The surface that the starting binder covered on its target, a phage adaptor protein from Vibrio, was a patch of strands and loops with aromatic and aliphatic side chains flanked by charged ones. The binder, a 66-residue miniprotein, lay against it with its third and fourth helices.

Target sequence: MTPLMPTKIVDYATLKQAVLSTTNRGDQEFLDATNIFIQVTESEIYSELRTPANEASLLHEPEKDGGSIVLPDSFLEMREVYRQGLPVDRMTQDEYFLATHGNSNKQGYARIGNKIMFCPALNTEFGSGDNVFYLFWVDWSHSWTTDTDTNPLLLGNPDLYLFGVLSEAFTWLEDEGRASYYLGKFNEKVKSIKKQARNDEQSGSDLKVRGGYS

Starting binder: SELERMLEAMSDEELREAIRELAREVGTEPDFARQMLYIVENAPIPREELKAFVRFLKQALERQRQ

Backbone model:
């Protein structure tokens, strides 16, 4: 019996239900495969999109949190770093190495593995106030542990997810026509979201979703 | 310190109001102030983080006025 189309896609469970309904499948083999379809779709989404819906921020207090920032697992890309209320420039690893060994006067932050390091080093002394606030883009696929989970990009753009997953599903089913059709719709939606994100930046700031430490 | 004593005496709602006032003074152009406002209005925030936001915003204002 094919599952009914959900009234609304709001989480991974209702996304899967919509996929099963649209493909007219209900068997366990296909349901298990949907995890891969979602995984592949999310990989493409987070390679392409840098939007308010996948932006997060954190405050780092070196006095409590230490002299380096340990990036969260969901970290995708740094957007902005503010140290003591002033923007901080990004350094390459080579620039950071040269500056910390006295071979350069350049200042800023650098990514070294899963950490952000600063030159000059963050002051970890009690009361220093050498705090850092950073904005970054998030890969929400890391928040998926159960199918009742959701994320802001899925909630705001259920059609993006649906089209991408259906493209993968119909590829798996060897239905090239439908796979190509949904890939086209997915790519159109990606372009639309990118255009909307650029328009929002130019017209002023939109509300952003808090994340990265919950 | 005077700041820390003041922060310890403030209720969570007083801390949230201070953040709103300080962010307004910092201005809407800096993205961190808008992000802090968004967080304050839309997420449960531990008291220690509310105090940290106040410290950061006060420092940012001090820098702007220099």
């Amino acid at each position: 019996m094919t599952p009914l189309m959900p009234t609304k896609i709001v989480d991974y469970a209702t996304l899967k239900q919509a996929v099963l309904s649209t493909t007219n499948r209900g068997d366990q083999e296909f349901l298990d495969a949907t995890n891969i379809f979602i995984q592949v779709t999310e990989s493409e989404i987070y390679s392409e999109l840098r939007t308010p819906a996948n932006e997060a921020s954190l405050l780092h207090e070196p006095e409590k949190d230490g002299g380096s920032i340990v990036l969260p697992d969901s970290f995708l890309e740094m957007r902005e770093v503010y140290r003591q209320g002033l923007p901080v420039d990004r350094m390459t690893q080579d620039e950071y190495f040269l500056a910390t060994h006295g071979n350069s006067n350049k200042q800023g932050y650098a990514r070294i593995g899963n950490k952000i390091m600063f030159c000059p080093a963050l002051n970890t002394e009690f009361g220093s106030g050498d705090n850092v606030f950073y904005l970054f883009w998030v890969d929400w696929s890391h928040s998926w542990t159960t199918d009742t989970d959701t994320n802001p990009l899925l909630l705001g753009n259920p059609d993006l997810y649906l089209f991408g997953v259906l493209s993968e599903a119909f590829t798996w089913l060897e239905d090239e026509g439908r796979a190509s059709y949904y890939l086209g719709k997915f790519n159109e939606k990606v372009k639309s979201i990118k255009k909307q994100a650029r328009n929002d930046e130019q017209s002023g700031s939109d509300l952003k979703v808090r994340g990265g430490y919950s | 310190s005077e700041l820390e004593r003041m922060l310890e005496a403030m209720s969570d709602e007083e801390l949230r109001e201070a953040i709103r006032e300080l962010a307004r003074e910092v201005g809407t152009e800096p993205d961190f102030a808008r992000q802090m406002l968004y967080i304050v209005e839309n997420a449960p925030i531990p008291r220690e983080e509310l105090k940290a936001f106040v410290r950061f915003l006060k420092q940012a204002l001090e820098r702007q006025r220099q």

Every structure and effect on binding described here was a computed estimate, plausible perhaps, but never measured. Each step made one or two replacements in the template, the best design up to that point, and compared the variant with it.

## Step 1: Gln35Glu and Ile39Gln

If Gln35Glu and Ile39Gln were made together in helix 3, the model suggested, binding would probably be improved. Gln35 had rested against the target's Phe133 and Lys208, whereas Glu35 lay against Ser57, Phe133 and Leu135. Ile39 had leaned on the target's Arg210, and Gln39 instead hydrogen-bonded to Ser57, which a hydrocarbon side chain cannot do. The binder's Tyr38 lost its packing against the target's Leu207 and Lys208. Neither replacement could be credited separately, and both entered the template.

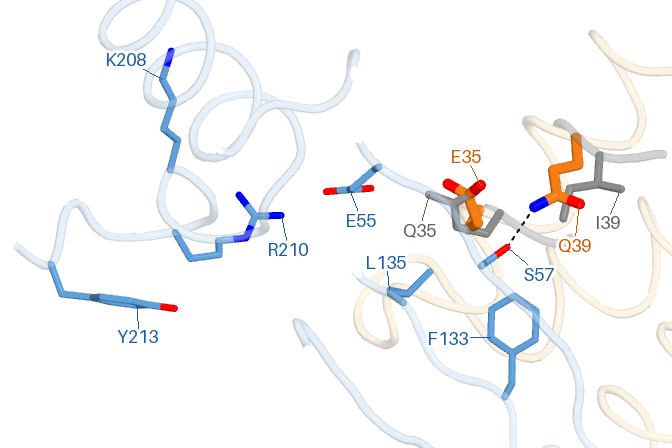
Gln35Glu and Ile39Gln, with old side chains in gray, new ones in orange and target residues, including Ser57, Phe133, Leu135 and Arg210, in blue. The close-ups each come from a single predicted structure, whose polar contacts are dashed; some don't hold up in repeat predictions, and the text doesn't count them.

## Step 2: Met36Tyr

Benchmarked against the template, the Met36Tyr variant ranked far lower for predicted binding. Met36, in helix 3, had nestled against the target's Phe133, but the variant could not be placed reliably. A flexible methionine can mould itself to an aromatic neighbour, and the broad, rigid tyrosine ring may not have fitted the same space. Methionine stayed.

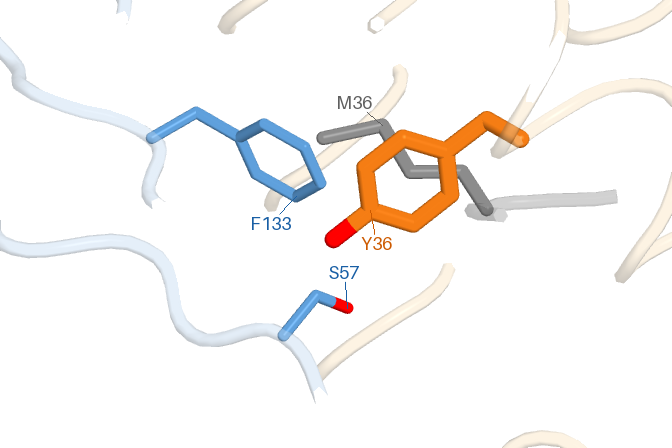
Met36Tyr beside the target's Ser57 and Phe133.

## Step 3: Ala60Ile

In the presence of Ala60Ile, in helix 4, modelled binding appeared enhanced. Alanine had only grazed the target's Gln84 and Gly85, while the larger isoleucine settled against Gln84, and the whole binder shifted. Its Glu35 gained a salt bridge to the target's Arg79, and its Gln39 gained a hydrogen bond to Glu55 and packing against Ser57. In exchange, the binder's Asp31 lost its bonds to Arg79 and Tyr82, and Phe32 left Phe133. The benefit may have come as much from this reseating as from the added bulk. Ile60 was carried forward.

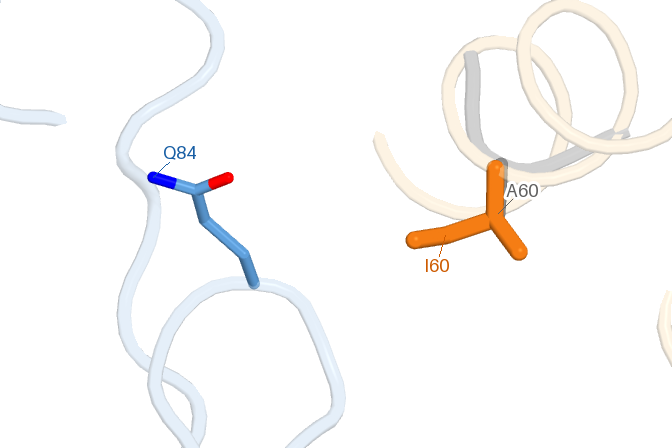
Ala60Ile near the target's Gln84, with the old binder laid onto the new pose.

## Step 4: Glu35Ser

Grafting Glu35Ser onto the template greatly loosened its predicted grip on the target. Glu35 had paired with the target's Arg79 and touched Leu135, despite the like charge of Glu55 nearby. The serine variant had no dependable placement. Short and neutral, serine presumably could replace neither the reach nor the charge of glutamate, which was retained.

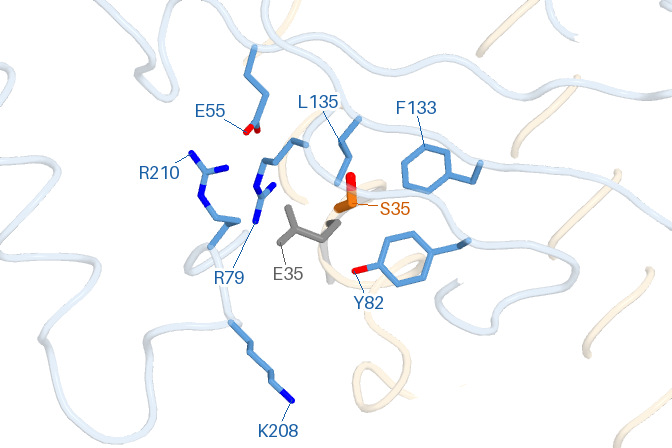
Glu35Ser laid onto the template's pose, near the target's Glu55, Arg79 and Leu135.

## Step 5: Arg34Asn

With Arg34Asn in helix 3, binding was expected to be severely compromised. The arginine had lain against the target's Val209, and the model could not settle on a complex without it. Asparagine is shorter and less comfortable in a helix, either of which could have mattered, but this modest contact hardly explained so large an effect. Arg34 remained.

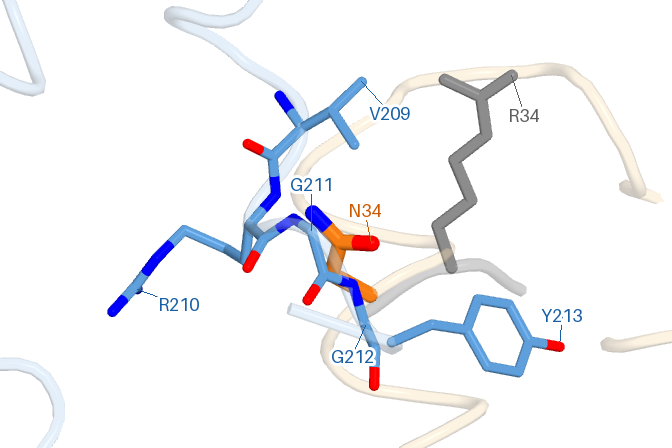
Arg34Asn laid onto the template's pose, beside the target's Val209 and Arg210.

## Step 6: Glu49Leu and Phe56Leu

Compared with the template, the variant carrying Glu49Leu and Phe56Leu in helix 4 ranked far lower for computed binding. Glu49 had touched the target's Leu58 and hydrogen-bonded to the backbone of Leu59, while Phe56 had sat among Leu59, Gln84 and Asn131. The variant's position on the target was uncertain. It had lost both a polar group and an aromatic ring, and this step could not apportion the blame. Neither replacement was kept.

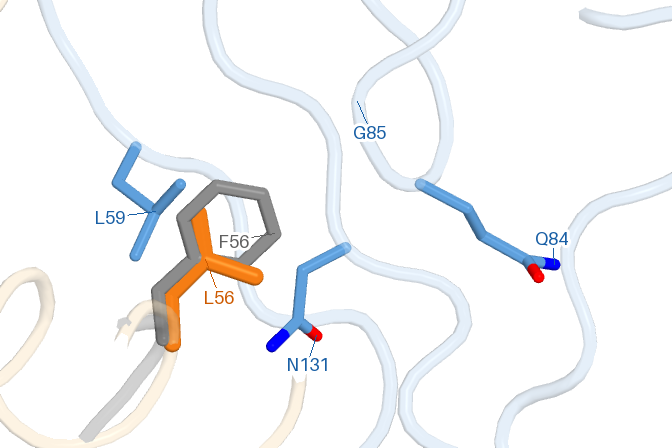
Phe56Leu laid onto the template's pose, among the target's Leu59, Gln84 and Asn131.

## Step 7: Glu4Asp and Phe32Asn

With Glu4Asp and Phe32Asn present, predicted binding appeared sharply diminished. Glu4, in helix 1, had only brushed the target's Lys64, whereas Phe32, in helix 3, had covered Tyr82 and Gly85. No trustworthy complex emerged. Trading that ring for a small polar amide seemed the likelier cause, although the two replacements were not separated. The template stood.

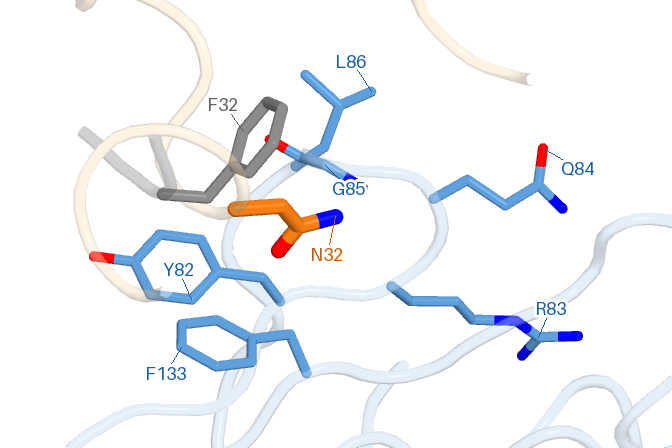
Phe32Asn laid onto the template's pose, facing the target's Tyr82, Gly85 and Phe133.

## Step 8: Arg63Leu

Introducing Arg63Leu near the end of helix 4 loosened the template's modelled grip. Arginine had both lain against the target's Gln84 and hydrogen-bonded to it, but leucine made no lasting contact. This loop apparently suited a long side chain with a polar tip, and Arg63 was kept.

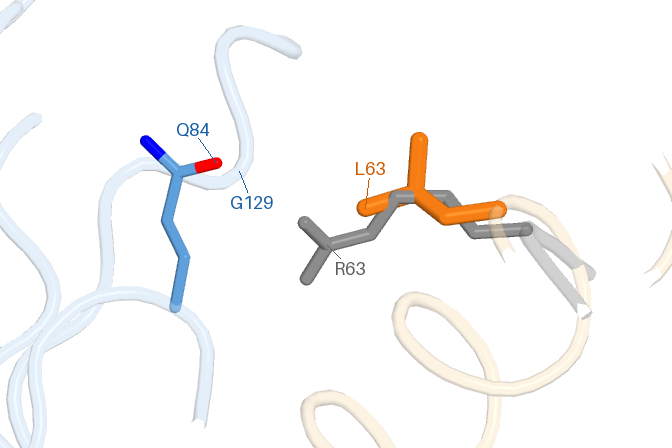
Arg63Leu near the target's Gln84 and Gly129.

## Step 9: Ala52Lys

If Ala52Lys were made in helix 4, binding was predicted to be greatly improved. Alanine had simply touched the target's Leu59. Lysine preserved that contact, extended along Glu61, hydrogen-bonded to the Leu59 backbone and formed a salt bridge with Asp65. Its hydrocarbon stem and positive tip seemed well matched to a site where a leucine bordered acidic residues. Elsewhere, the binder's Glu35 added a salt bridge to the target's Arg210, and its Gln39 a hydrogen bond to the Ser57 backbone. This variant became the template.

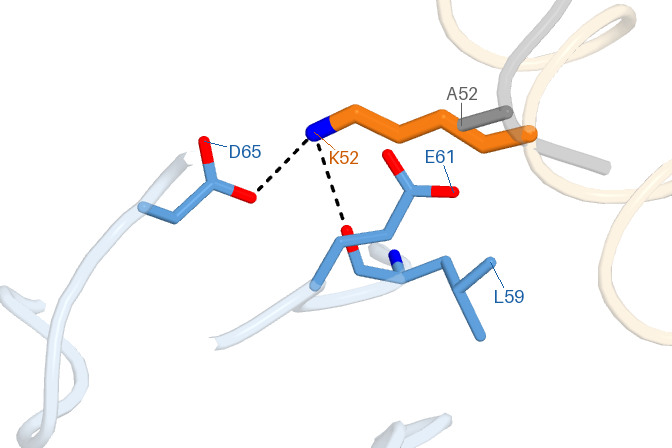
Ala52Lys with the target's Leu59, Glu61 and Asp65.

## Step 10: Phe32Tyr

Set against the new template, the Phe32Tyr variant ranked lower for predicted binding. Tyrosine covered the target's Tyr82 and Gly85 as phenylalanine had, and the binder's Gln59 even gained contact with the target's Gly129, so the contacts did not explain the decline. The added hydroxyl, which found no bonding partner on the target, may have been a liability. Phe32 stayed.

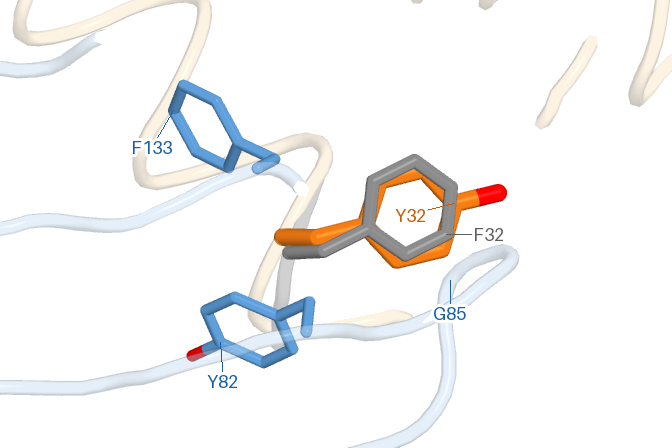
Phe32Tyr beside the target's Tyr82, Gly85 and Phe133.

## Step 11: Glu49Leu

In the presence of Glu49Leu alone, computed binding appeared much diminished. Glutamate had touched the target's Leu58 and hydrogen-bonded to the Leu59 backbone, and the leucine variant could not be docked with any certainty. A leucine side chain cannot accept a hydrogen bond, which was the probable cost. This replacement might therefore have been enough to account for step 6, though the template had since changed. Glu49 was retained.

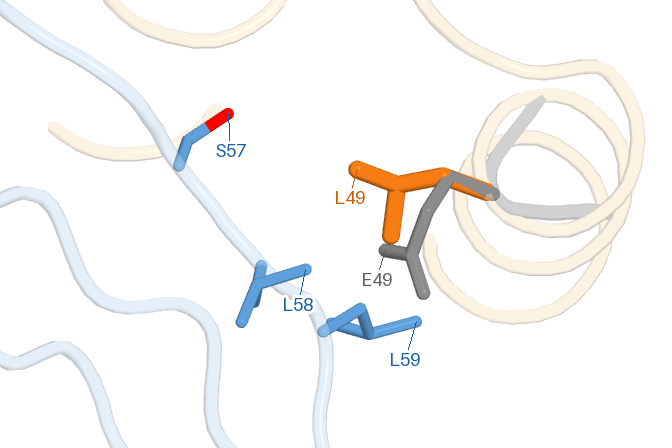
Glu49Leu laid onto the template's pose, along the target's Ser57, Leu58 and Leu59.

## Step 12: Asp31Pro

Grafting Asp31Pro onto the template left its predicted grip essentially unchanged. Both residues rested on the target's Tyr82. The binder's Gln59 gained packing and a backbone hydrogen bond at the target's Gly129, while its Pro44 lost touch with Pro152. Asp31 had already given up its salt bridge in step 3, so its charge was probably dispensable, and proline is often tolerated near the start of a helix. With no clear gain, the replacement was not adopted.

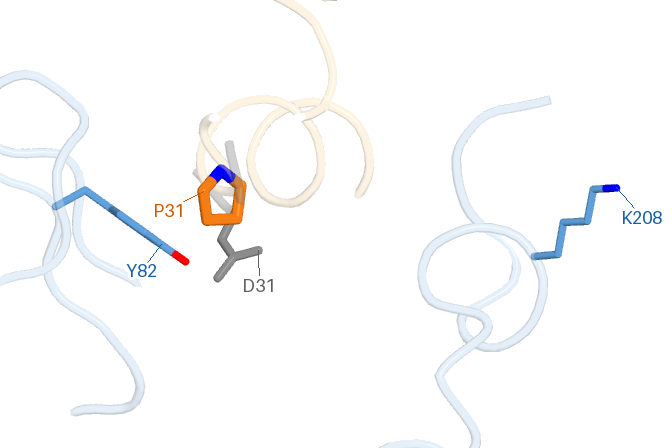
Asp31Pro near the target's Tyr82 and Lys208.

## Step 13: Glu35Ser and Glu49Val

Were Glu35Ser and Glu49Val combined, the model indicated, binding would probably be badly compromised. Glu35 had by now bridged to the target's Arg79 and Arg210, and Glu49 had held the Leu59 backbone. Neither new side chain could be expected to reproduce those interactions, and the variant found no convincing pose. Since Glu35Ser alone had been very damaging in step 4, the effect of valine could not be judged. Both glutamates remained.

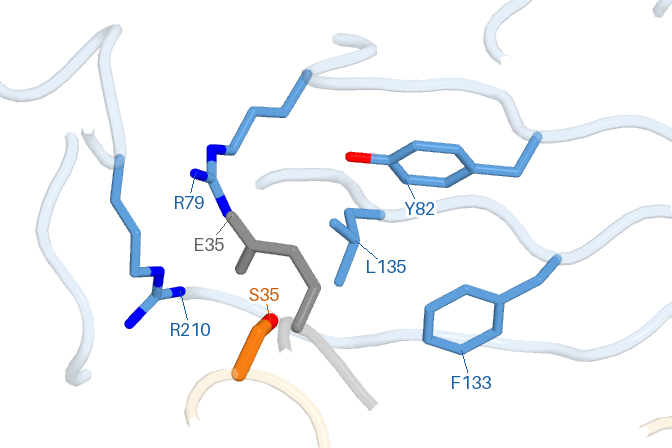
Glu35Ser laid onto the template's pose, near the target's Arg79, Leu135 and Arg210.

## Step 14: Phe56Asn

Benchmarked against the template, the Phe56Asn variant ranked far lower for modelled binding. Phenylalanine had lodged among the target's Leu59, Gln84 and Asn131, whereas asparagine held no consistent contact. The binder shifted, its Tyr38 leaving the target's Arg210 and its Pro44 leaving Pro152. The small amide probably could not fill the space vacated by the ring, and was not adopted.

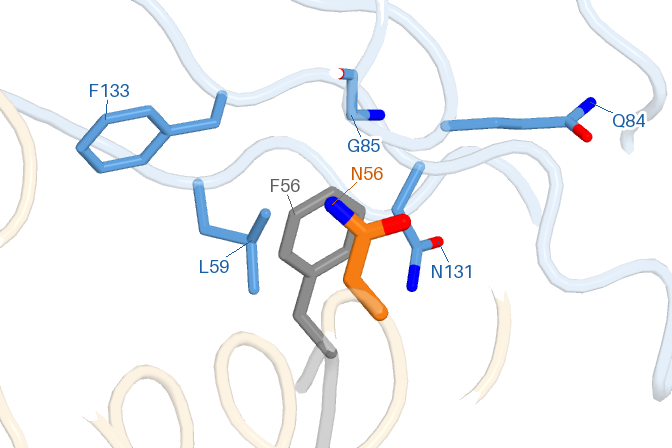
Phe56Asn among the target's Leu59, Gln84, Asn131 and Phe133.

## Step 15: Phe56Tyr

With Phe56Tyr in place, predicted binding appeared greatly diminished. Although tyrosine retained the ring that had met the target's Leu59, Gln84 and Asn131, the variant could not be positioned reliably. Aromatic character was evidently not enough, and the site may have had no room or partner for a hydroxyl. The template was unchanged.

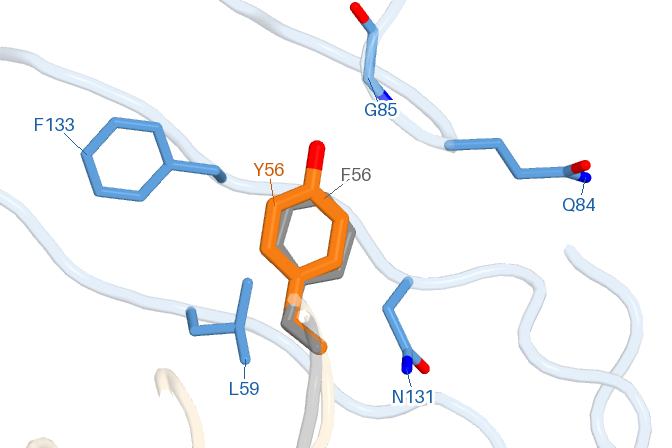
Phe56Tyr laid onto the template's pose, among the target's Leu59, Gln84, Asn131 and Phe133.

## Step 16: Pro44Met

Placing Pro44Met in the loop between helices 3 and 4 greatly loosened the template's computed grip. Proline had touched the target's Pro152, and the variant's placement was left in doubt. That contact had vanished at no apparent cost in step 12, so proline's rigidity may have mattered more, by holding the two binding helices in register. Pro44 was kept.

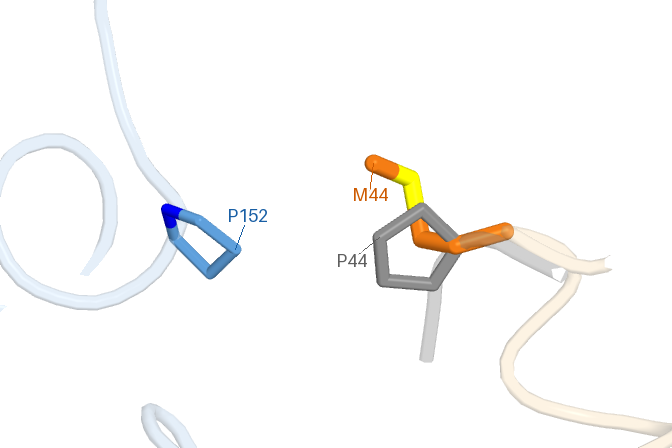
Pro44Met near the target's Pro152.

## Step 17: Gln39His

If Gln39His were made, binding was expected to be largely untouched. Glutamine had hydrogen-bonded to the target's Glu55 and to both the side chain and backbone of Ser57, while lying against Ala56, Ser57 and Leu135. Histidine kept the Glu55 bond and that packing, and also leaned on Glu55, perhaps offsetting the lost Ser57 bonds. The binder's Pro44 again parted from the target's Pro152. Gln39 stayed in the template.

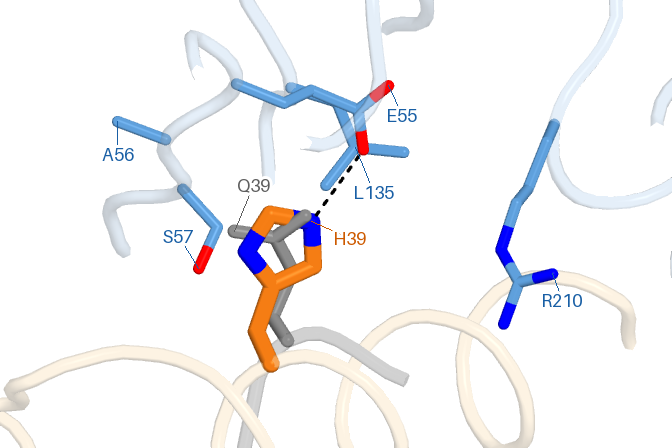
Gln39His with the target's Glu55, Ala56, Ser57 and Leu135.

## Step 18: Phe56Gln

Relative to the template, the Phe56Gln variant ranked far lower for predicted binding. Glutamine still reached the target's Leu59 and Asn131, and even hydrogen-bonded to the latter, but no longer met Gln84. The binder's Tyr38 also lost contact with the target's Pro52, and its Gln39 with Ala56. Together with the asparagine and tyrosine results, this suggested that the site needed a closely fitting nonpolar ring, for which a hydrogen bond was no substitute. Phe56 remained.

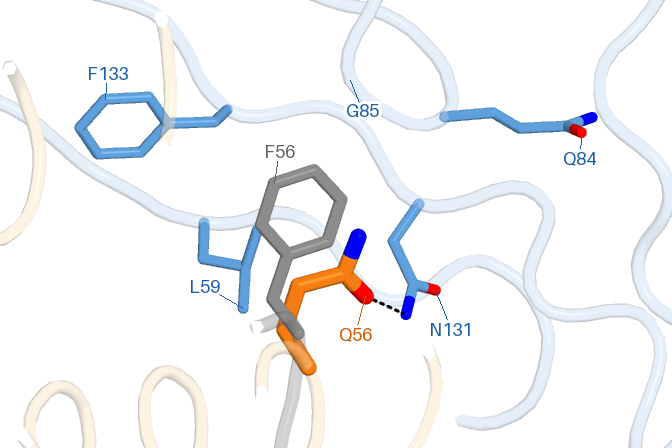
Phe56Gln among the target's Leu59, Gln84, Asn131 and Phe133.

## What the predictions favored

The best design was the template from step 9, carrying Gln35Glu, Ile39Gln, Ala52Lys and Ala60Ile. It ranked far above the starting binder for predicted binding, and its interface was modelled with confidence.

Final binder: SELERMLEAMSDEELREAIRELAREVGTEPDFAREMLYQVENAPIPREELKKFVRFLKQILERQRQ

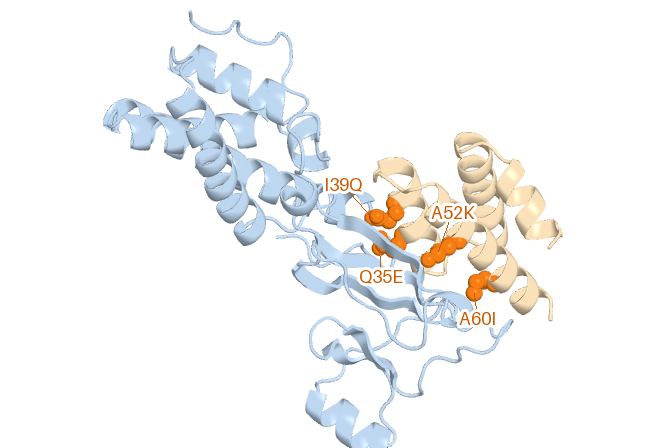
The final complex, with the target in pale blue, the binder in pale orange and side chains that differ from the start as orange spheres.

The predictions favored a nonpolar centre in the binder: Phe32 over the target's Tyr82 and Gly85, Met36 against Phe133, and Phe56 among Leu59, Gln84 and Asn131. Tyrosine was disfavored at all three positions, as were amides at 56.

Around that centre, they favored polar side chains long enough to reach a partner. Binder position 35 suited glutamate, facing the target's Arg79 and Arg210, and position 39 glutamine or histidine, facing Glu55 and Ser57. Position 49 suited glutamate, bonded to the Leu59 backbone, and position 63 arginine, reaching Gln84. Lysine at 52, stretching past the target's Leu59 to Asp65, brought the largest predicted gain.

The binder's Ile60 was preferred to alanine, possibly for its effect on the pose, since it was not among the final design's main contacts. Arg34 and Pro44 were best left alone, for less certain reasons, while position 31 tolerated proline. The changes to avoid were those that altered the fit of the nonpolar centre or traded a bonded polar side chain for a short or purely hydrophobic one.